Substitutions in a minibinder against a DUF721 domain-containing protein

A phenylalanine heads a row of leucines on the first helix of the target, a DUF721 domain-containing protein from an Omnitrophica bacterium. The site continues from this helix onto strands rich in arginine.

Target sequence: MPDSFKESLHNLLQKLEKQKSQWERILNAWNRIGEKFKDYAHPALFRKGVLVIDVDDSNWLYFLNLKKKELLEELNKILTFPEIKEIRLRVR

Starting minibinder, 84 residues: MSKKERLRVLYKEIRALEKEESRLWKLLMRYAEQIAEKIAHPSSRNAKEAVRLFAKAQRAFAKWAKVLDKRLAVEIEEVDVQNE

Predicted structure:
């Protein structure tokens, strides 16, 4: 195989592994600080610094909106990488 | 269209995008596994197949990224409509 192909393949595989690793890191961090939330607030998407979290009902949506800044800071303290720039909450 | 109906349409779009994202991610993982097998057992045939699979993986990755970008945009729109 040409060396240029091997480099291109390596770069793609690294991109895929990075995406998987970022998501796994976010889920791990959530489990560490979100234990009391696990049954009714679930990470759904992380893209371009935005973490979307599904919440099961309106009471928990209201509560977590009040704590959004604290959640963001706690998660980023654990993560070091990737950085979460914004949390969006939605009822599912 | 009412606020309630607009939210229902956006919610359906999000569900469709979630399904397509999951499908493309699984496809990417399958291509990555197949490519790894081909490079682990070098031959002229396997080299040609790895190049072919790589092209498919690149296209699938580009589609997956576009789906994620759209899903994020639609989710932001849903929140904005909800807060009207």

All structures and effects described here come from computational prediction of the interface, not from measurement. Each trial alters the reference, meaning the best design so far. Substituted residues belong to the binder, and the residues they contact belong to the target.

1. What does Ala32Asp do in the binder's first helix? Predicted affinity is about the same. Neither design can be placed on the target with confidence, so there are no contacts to compare.

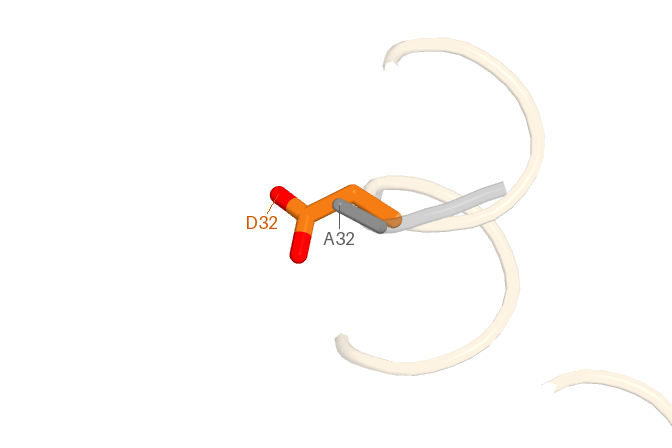
Ala32Asp, with the old binder laid onto the new pose and no target residue in view; close-ups show old side chains gray, new ones orange and target residues blue. These views use one predicted model apiece and draw its polar contacts as dashes; a bond that most other predictions lack is treated as absent in the text.

2. What about Ala32Leu? It is a far better predicted binder and becomes the reference. The complex now takes a well-defined arrangement, with Leu32 against target Leu13. A longer hydrophobic side chain probably gives the binder a foothold on the leucine row.

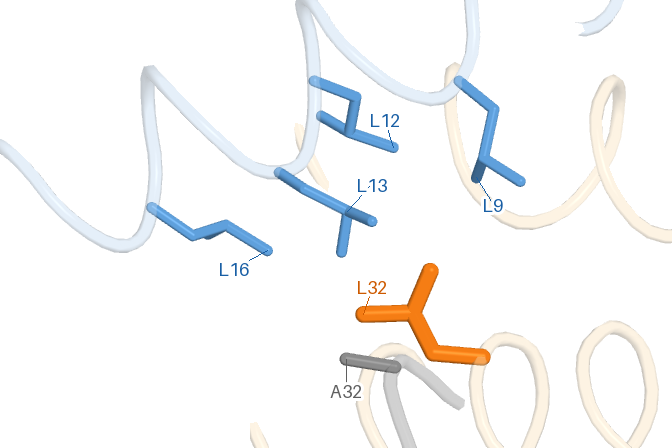
Ala32Leu with target Leu9, Leu12, Leu13 and Leu16.

3. How does Leu32Phe compare? Predicted affinity is lower. The ring reaches target Leu9, Leu12 and Leu16 as well as Leu13, while binder Ile76 leaves Arg88. Despite touching more, a rigid ring may fit this surface less comfortably.

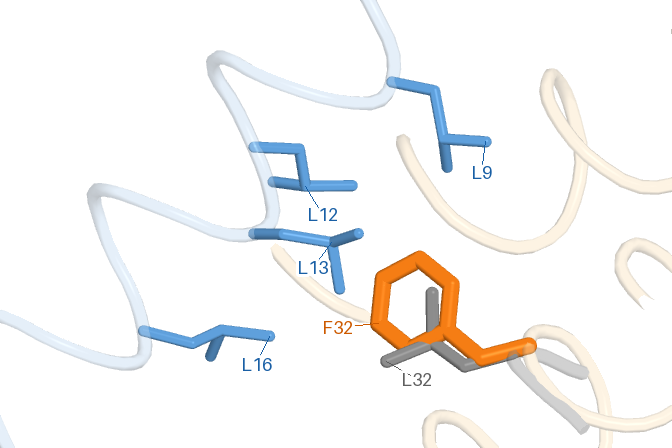
Leu32Phe beside target Leu9, Leu12, Leu13 and Leu16.

4. What follows from Ile35Thr, a turn along the helix? Predicted affinity hardly moves. Isoleucine grazes target Phe5 and Leu9, and the smaller, polar threonine only Phe5. Gains elsewhere, including binder Ile39 against Phe5, may offset losses such as binder Leu32 against Leu13.

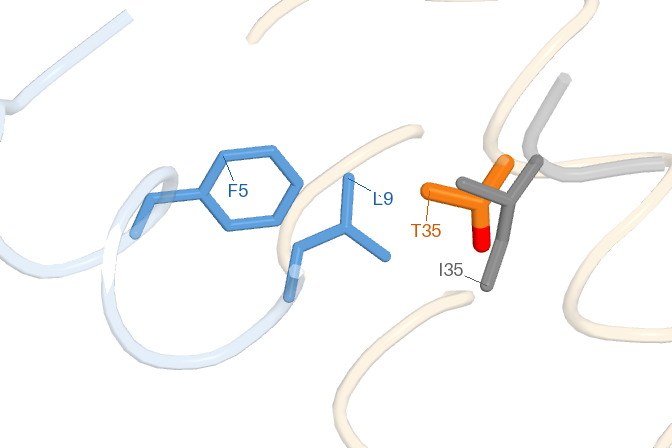
Ile35Thr with target Phe5 and Leu9.

5. Does Ile14Trp, earlier in that helix, matter? It is a comparable predicted binder. Tryptophan lies against target Arg90 and Arg92, which isoleucine only brushes. Aromatic rings often pair well with arginine, but here the added contact brings no evident advantage.

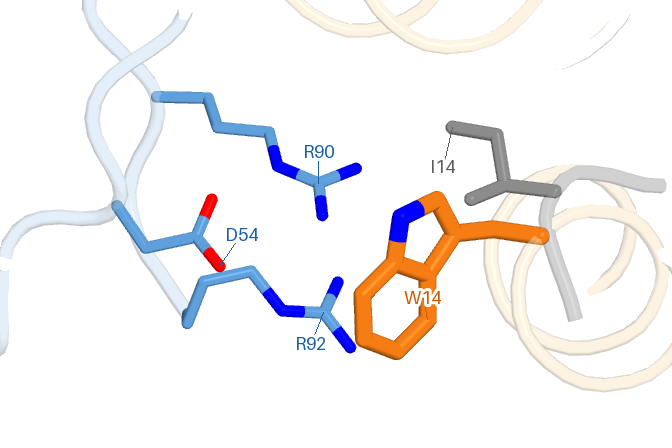
Ile14Trp with target Asp54, Arg90 and Arg92.

6. And Arg15Ala next door? Predicted affinity stays level. Arg15 puts a positive charge near target Arg92, whereas alanine has no stable partner. Any repulsion relieved is presumably weak.

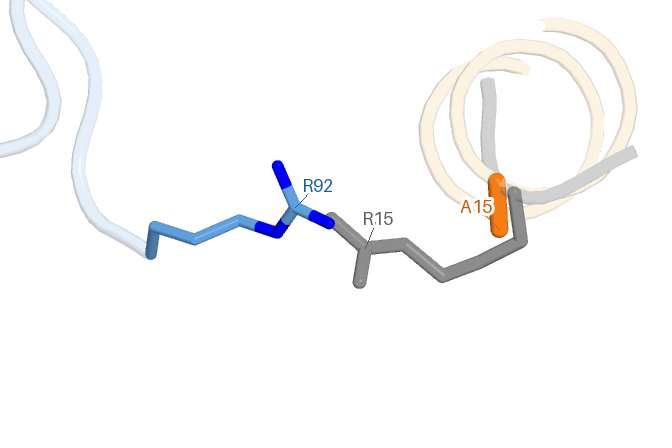
Arg15Ala with target Arg92.

7. What happens when Glu78Arg reverses a charge on the second helix? Predicted affinity is essentially unchanged. A salt bridge to target Arg90 gives way to glancing contact with Arg90 and Val91, suggesting that this bridge is dispensable.

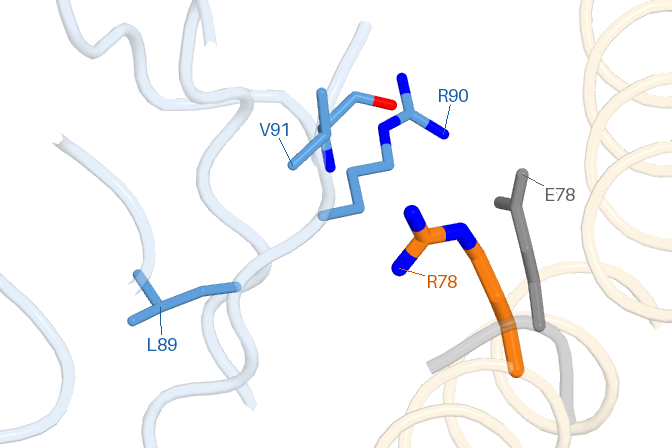
Glu78Arg near target Leu89, Arg90 and Val91.

8. How does Ile76Leu fare opposite the strands? It is neither a better nor a poorer predicted binder. The side chain moves from target Arg88 to Leu45, Arg47 and Val50. Nearby packing rearranges, and binder Asp69 loses its salt bridge to Lys48, in what looks like an even trade.

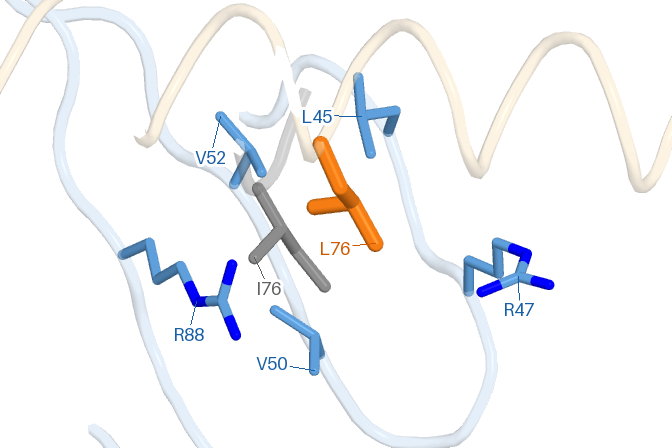
Ile76Leu with target Leu45, Arg47, Val50, Val52 and Arg88.

9. What comes of Ala47Gly, early in the second helix? Predicted affinity holds steady. Removing the methyl group loosens contact with target Met1, a chain end that probably contributes little.

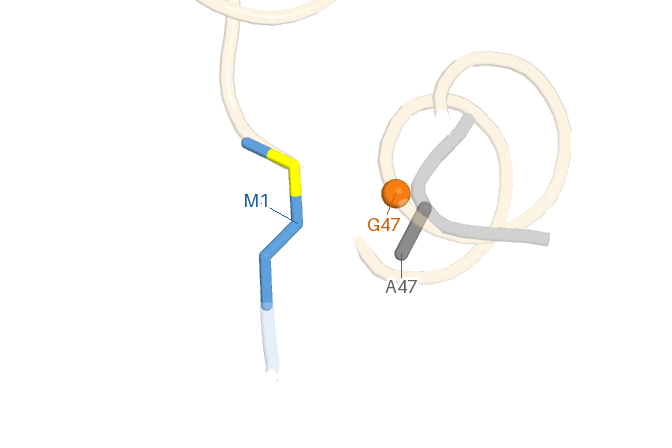
Ala47Gly beside target Met1.

10. What does Phe54Leu do opposite the target's helix? Predicted affinity is higher, and Leu54 joins Leu32 in the reference. Leucine keeps the ring's contacts with target Phe5, Ser8 and Leu9 but releases Leu12, while binder Ile39 now meets Phe5. The smaller side chain may let the helices settle together.

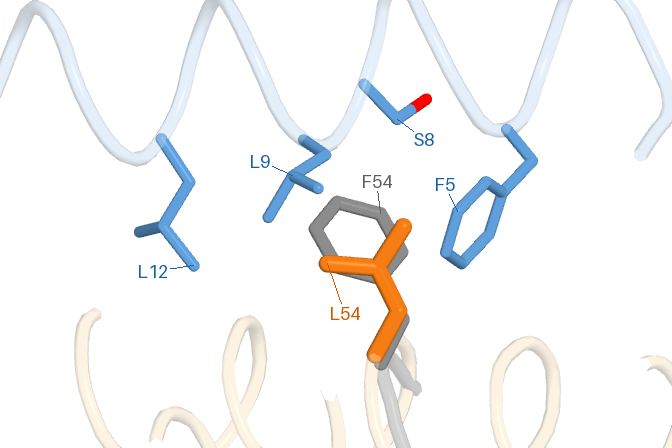
Phe54Leu with target Phe5, Ser8, Leu9 and Leu12.

11. Does Leu68Gln, farther along the second helix, make a difference? The result is a similar predicted binder. Glutamine retains contact with target Arg47, adds a hydrogen bond to it and reaches Leu45. The cost of drawing an amide out of water may cancel those gains.

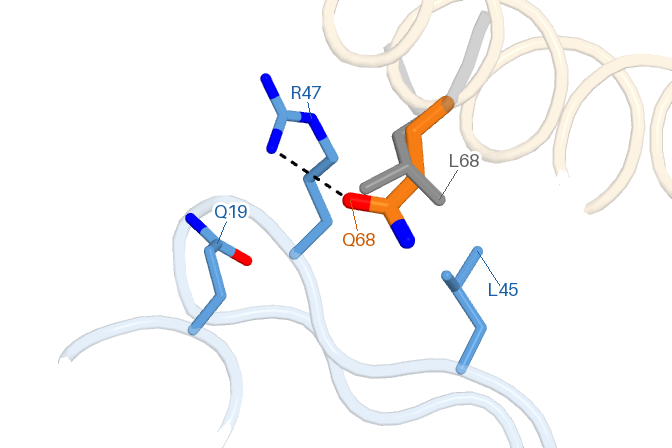
Leu68Gln with target Gln19, Leu45 and Arg47.

12. What about Ile39Leu, late in the first helix? There is little change in predicted affinity. Both isomers rest on target Phe5. Leucine also picks up Met1 as binder Ala50 lets it go, so hydrophobic coverage seems merely redistributed.

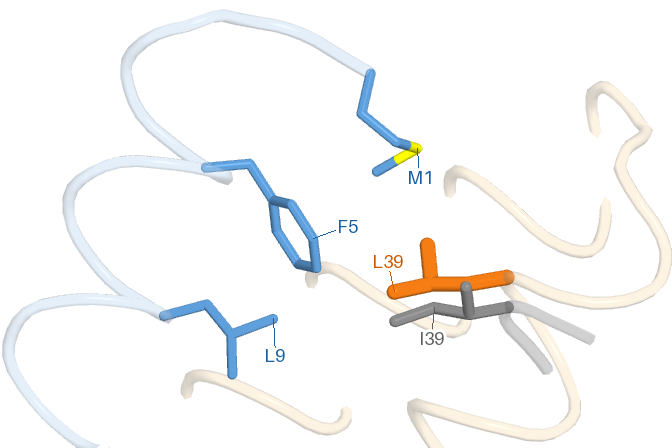
Ile39Leu near target Met1, Phe5 and Leu9.

13. How does Leu54Trp turn out? It is a far poorer predicted binder. Tryptophan adds target Leu12 to leucine's partners, but binder Ala50 loses Phe5 and binder Val79 loses Arg88. With leucine ahead of both phenylalanine and tryptophan, bulk here appears to wedge the partners apart.

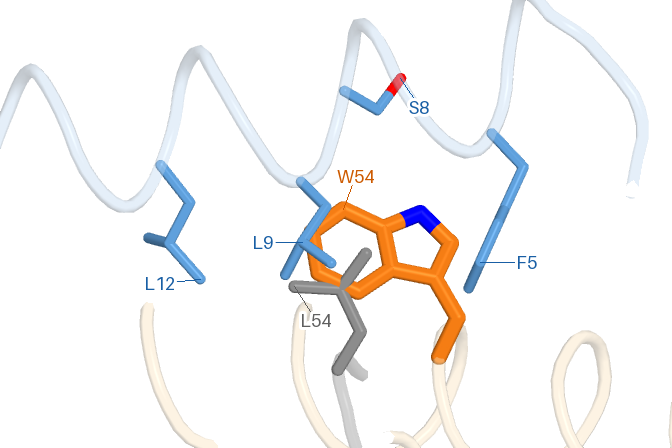
Leu54Trp with target Phe5, Ser8, Leu9 and Leu12.

14. What is the effect of Gln82Tyr, near the binder's end? Predicted affinity remains much the same. A hydrogen bond to the backbone of target Val91 is exchanged for ring contact with target Leu61, and binder Glu78 loses its bridge to Arg90. The new packing may compensate for the polar losses.

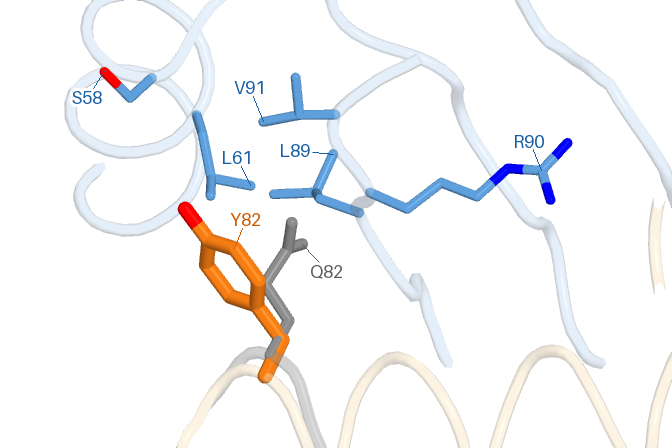
Gln82Tyr with target Ser58, Leu61, Leu89, Arg90 and Val91.

15. Where does Leu32Met stand? As a predicted binder it roughly matches the reference. Methionine extends beyond target Leu13 to Leu12 and Leu16. Binder Ile76 leaves Arg88, as it does with Phe32, so that loss alone is unlikely to explain phenylalanine's result. Flexible aliphatic chains seem to suit position 32, where leucine stays.

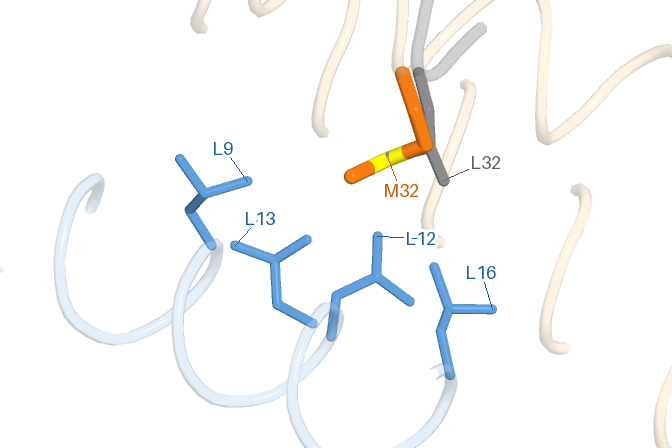
Leu32Met beside target Leu9, Leu12, Leu13 and Leu16.

16. What does Ala57Trp bring to the second helix? Predicted affinity is lower. Tryptophan presses on target Leu12, which alanine only skims. Although other contacts form, binder Leu28, Leu54 and Phe61 lose Leu16, Ser8 and Lys15 respectively, suggesting that the ring disturbs its neighbours' fit.

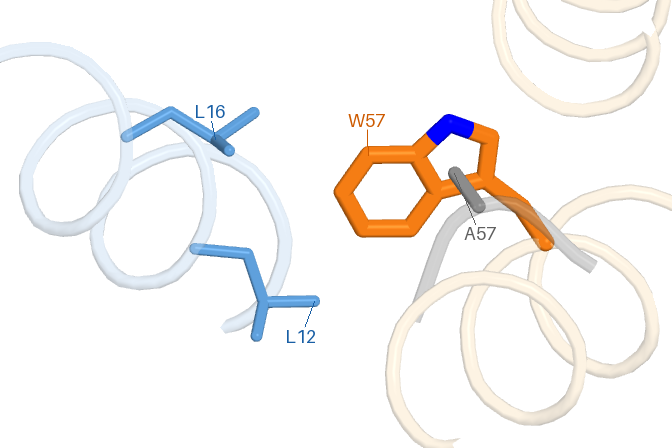
Ala57Trp with target Leu12 and Leu16.

17. How does Ile76Tyr compare? Predicted affinity is about equal. Tyrosine keeps target Arg88, adds Val50 and hydrogen-bonds to Glu86. Binder Glu18 gains a salt bridge to Arg92, while binder Glu78 and Asp80 lose theirs to Arg90 and Arg88, plausibly evening things out.

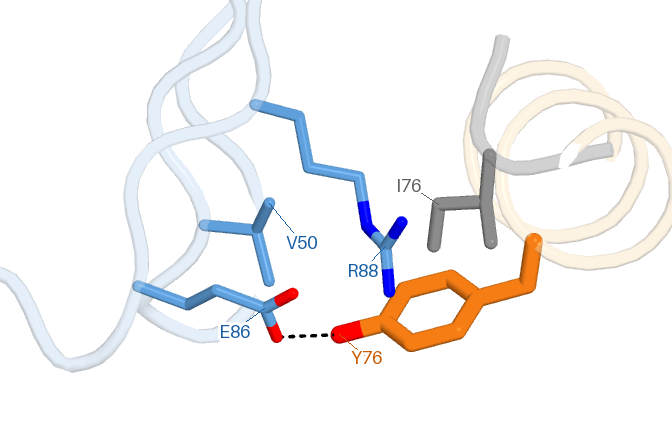
Ile76Tyr with target Val50, Glu86 and Arg88.

18. What does Gln58Trp bring to the second helix? Predicted affinity is far higher, making this the reference. Glutamine scarcely reaches target Ser8 and Leu12, whereas tryptophan hydrogen-bonds to Ser8 and lies across Asn11, Leu12 and Lys15. Its broad ring and NH group seem well matched to this partly polar patch. Contacts along the strands shift too, including a new backbone hydrogen bond from binder Asp69 to Arg47.

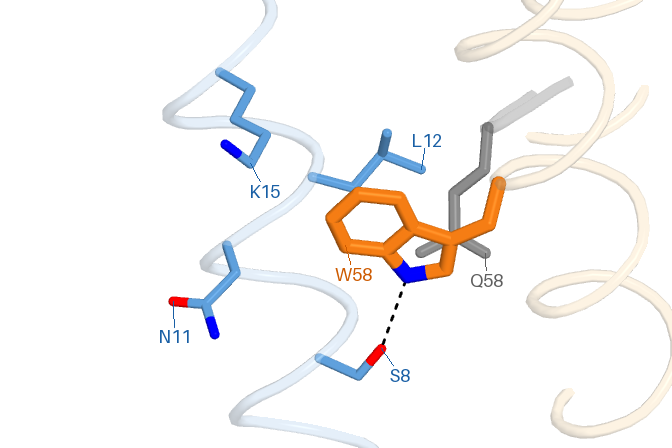
Gln58Trp with target Ser8, Asn11, Leu12 and Lys15.

The best design overall is Ala32Leu + Phe54Leu + Gln58Trp, a far better predicted binder than the start, with a confidently modelled interface.

Final sequence: MSKKERLRVLYKEIRALEKEESRLWKLLMRYLEQIAEKIAHPSSRNAKEAVRLLAKAWRAFAKWAKVLDKRLAVEIEEVDVQNE

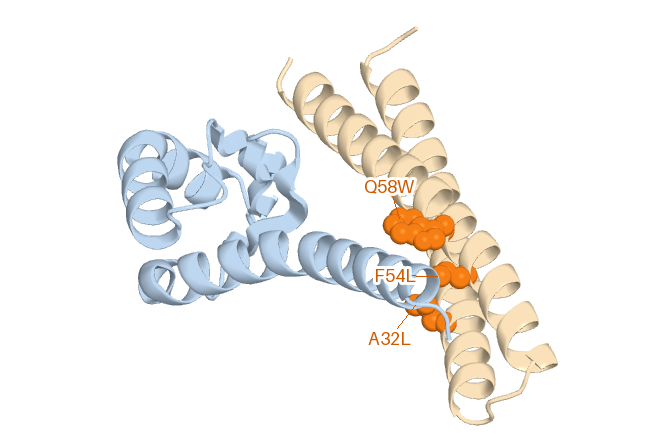
The final complex, with the target pale blue, the binder pale orange and side chains that differ from the start as orange spheres.

What does this target want from a binder? The predictions favor well-fitted hydrophobic cover of its first helix. That means leucine or methionine at binder position 32 against target Leu13, a compact leucine at 54 against Phe5, Ser8 and Leu9, and tryptophan at 58 to span Asn11, Leu12 and Lys15 while hydrogen-bonding to Ser8. Binder Trp25, Leu28, Ile39 and Phe61 extend this face.

Along the strands, binder Leu72, Ile76 and Val79 supply packing, and acidic side chains pair with the target's arginines, though the substitutions tried in this region leave predicted affinity about the same. The predictions disfavor alanine or aspartate at 32, phenylalanine at 32 or 54, and tryptophan at 54 or 57, even where the larger side chain touches more of the target.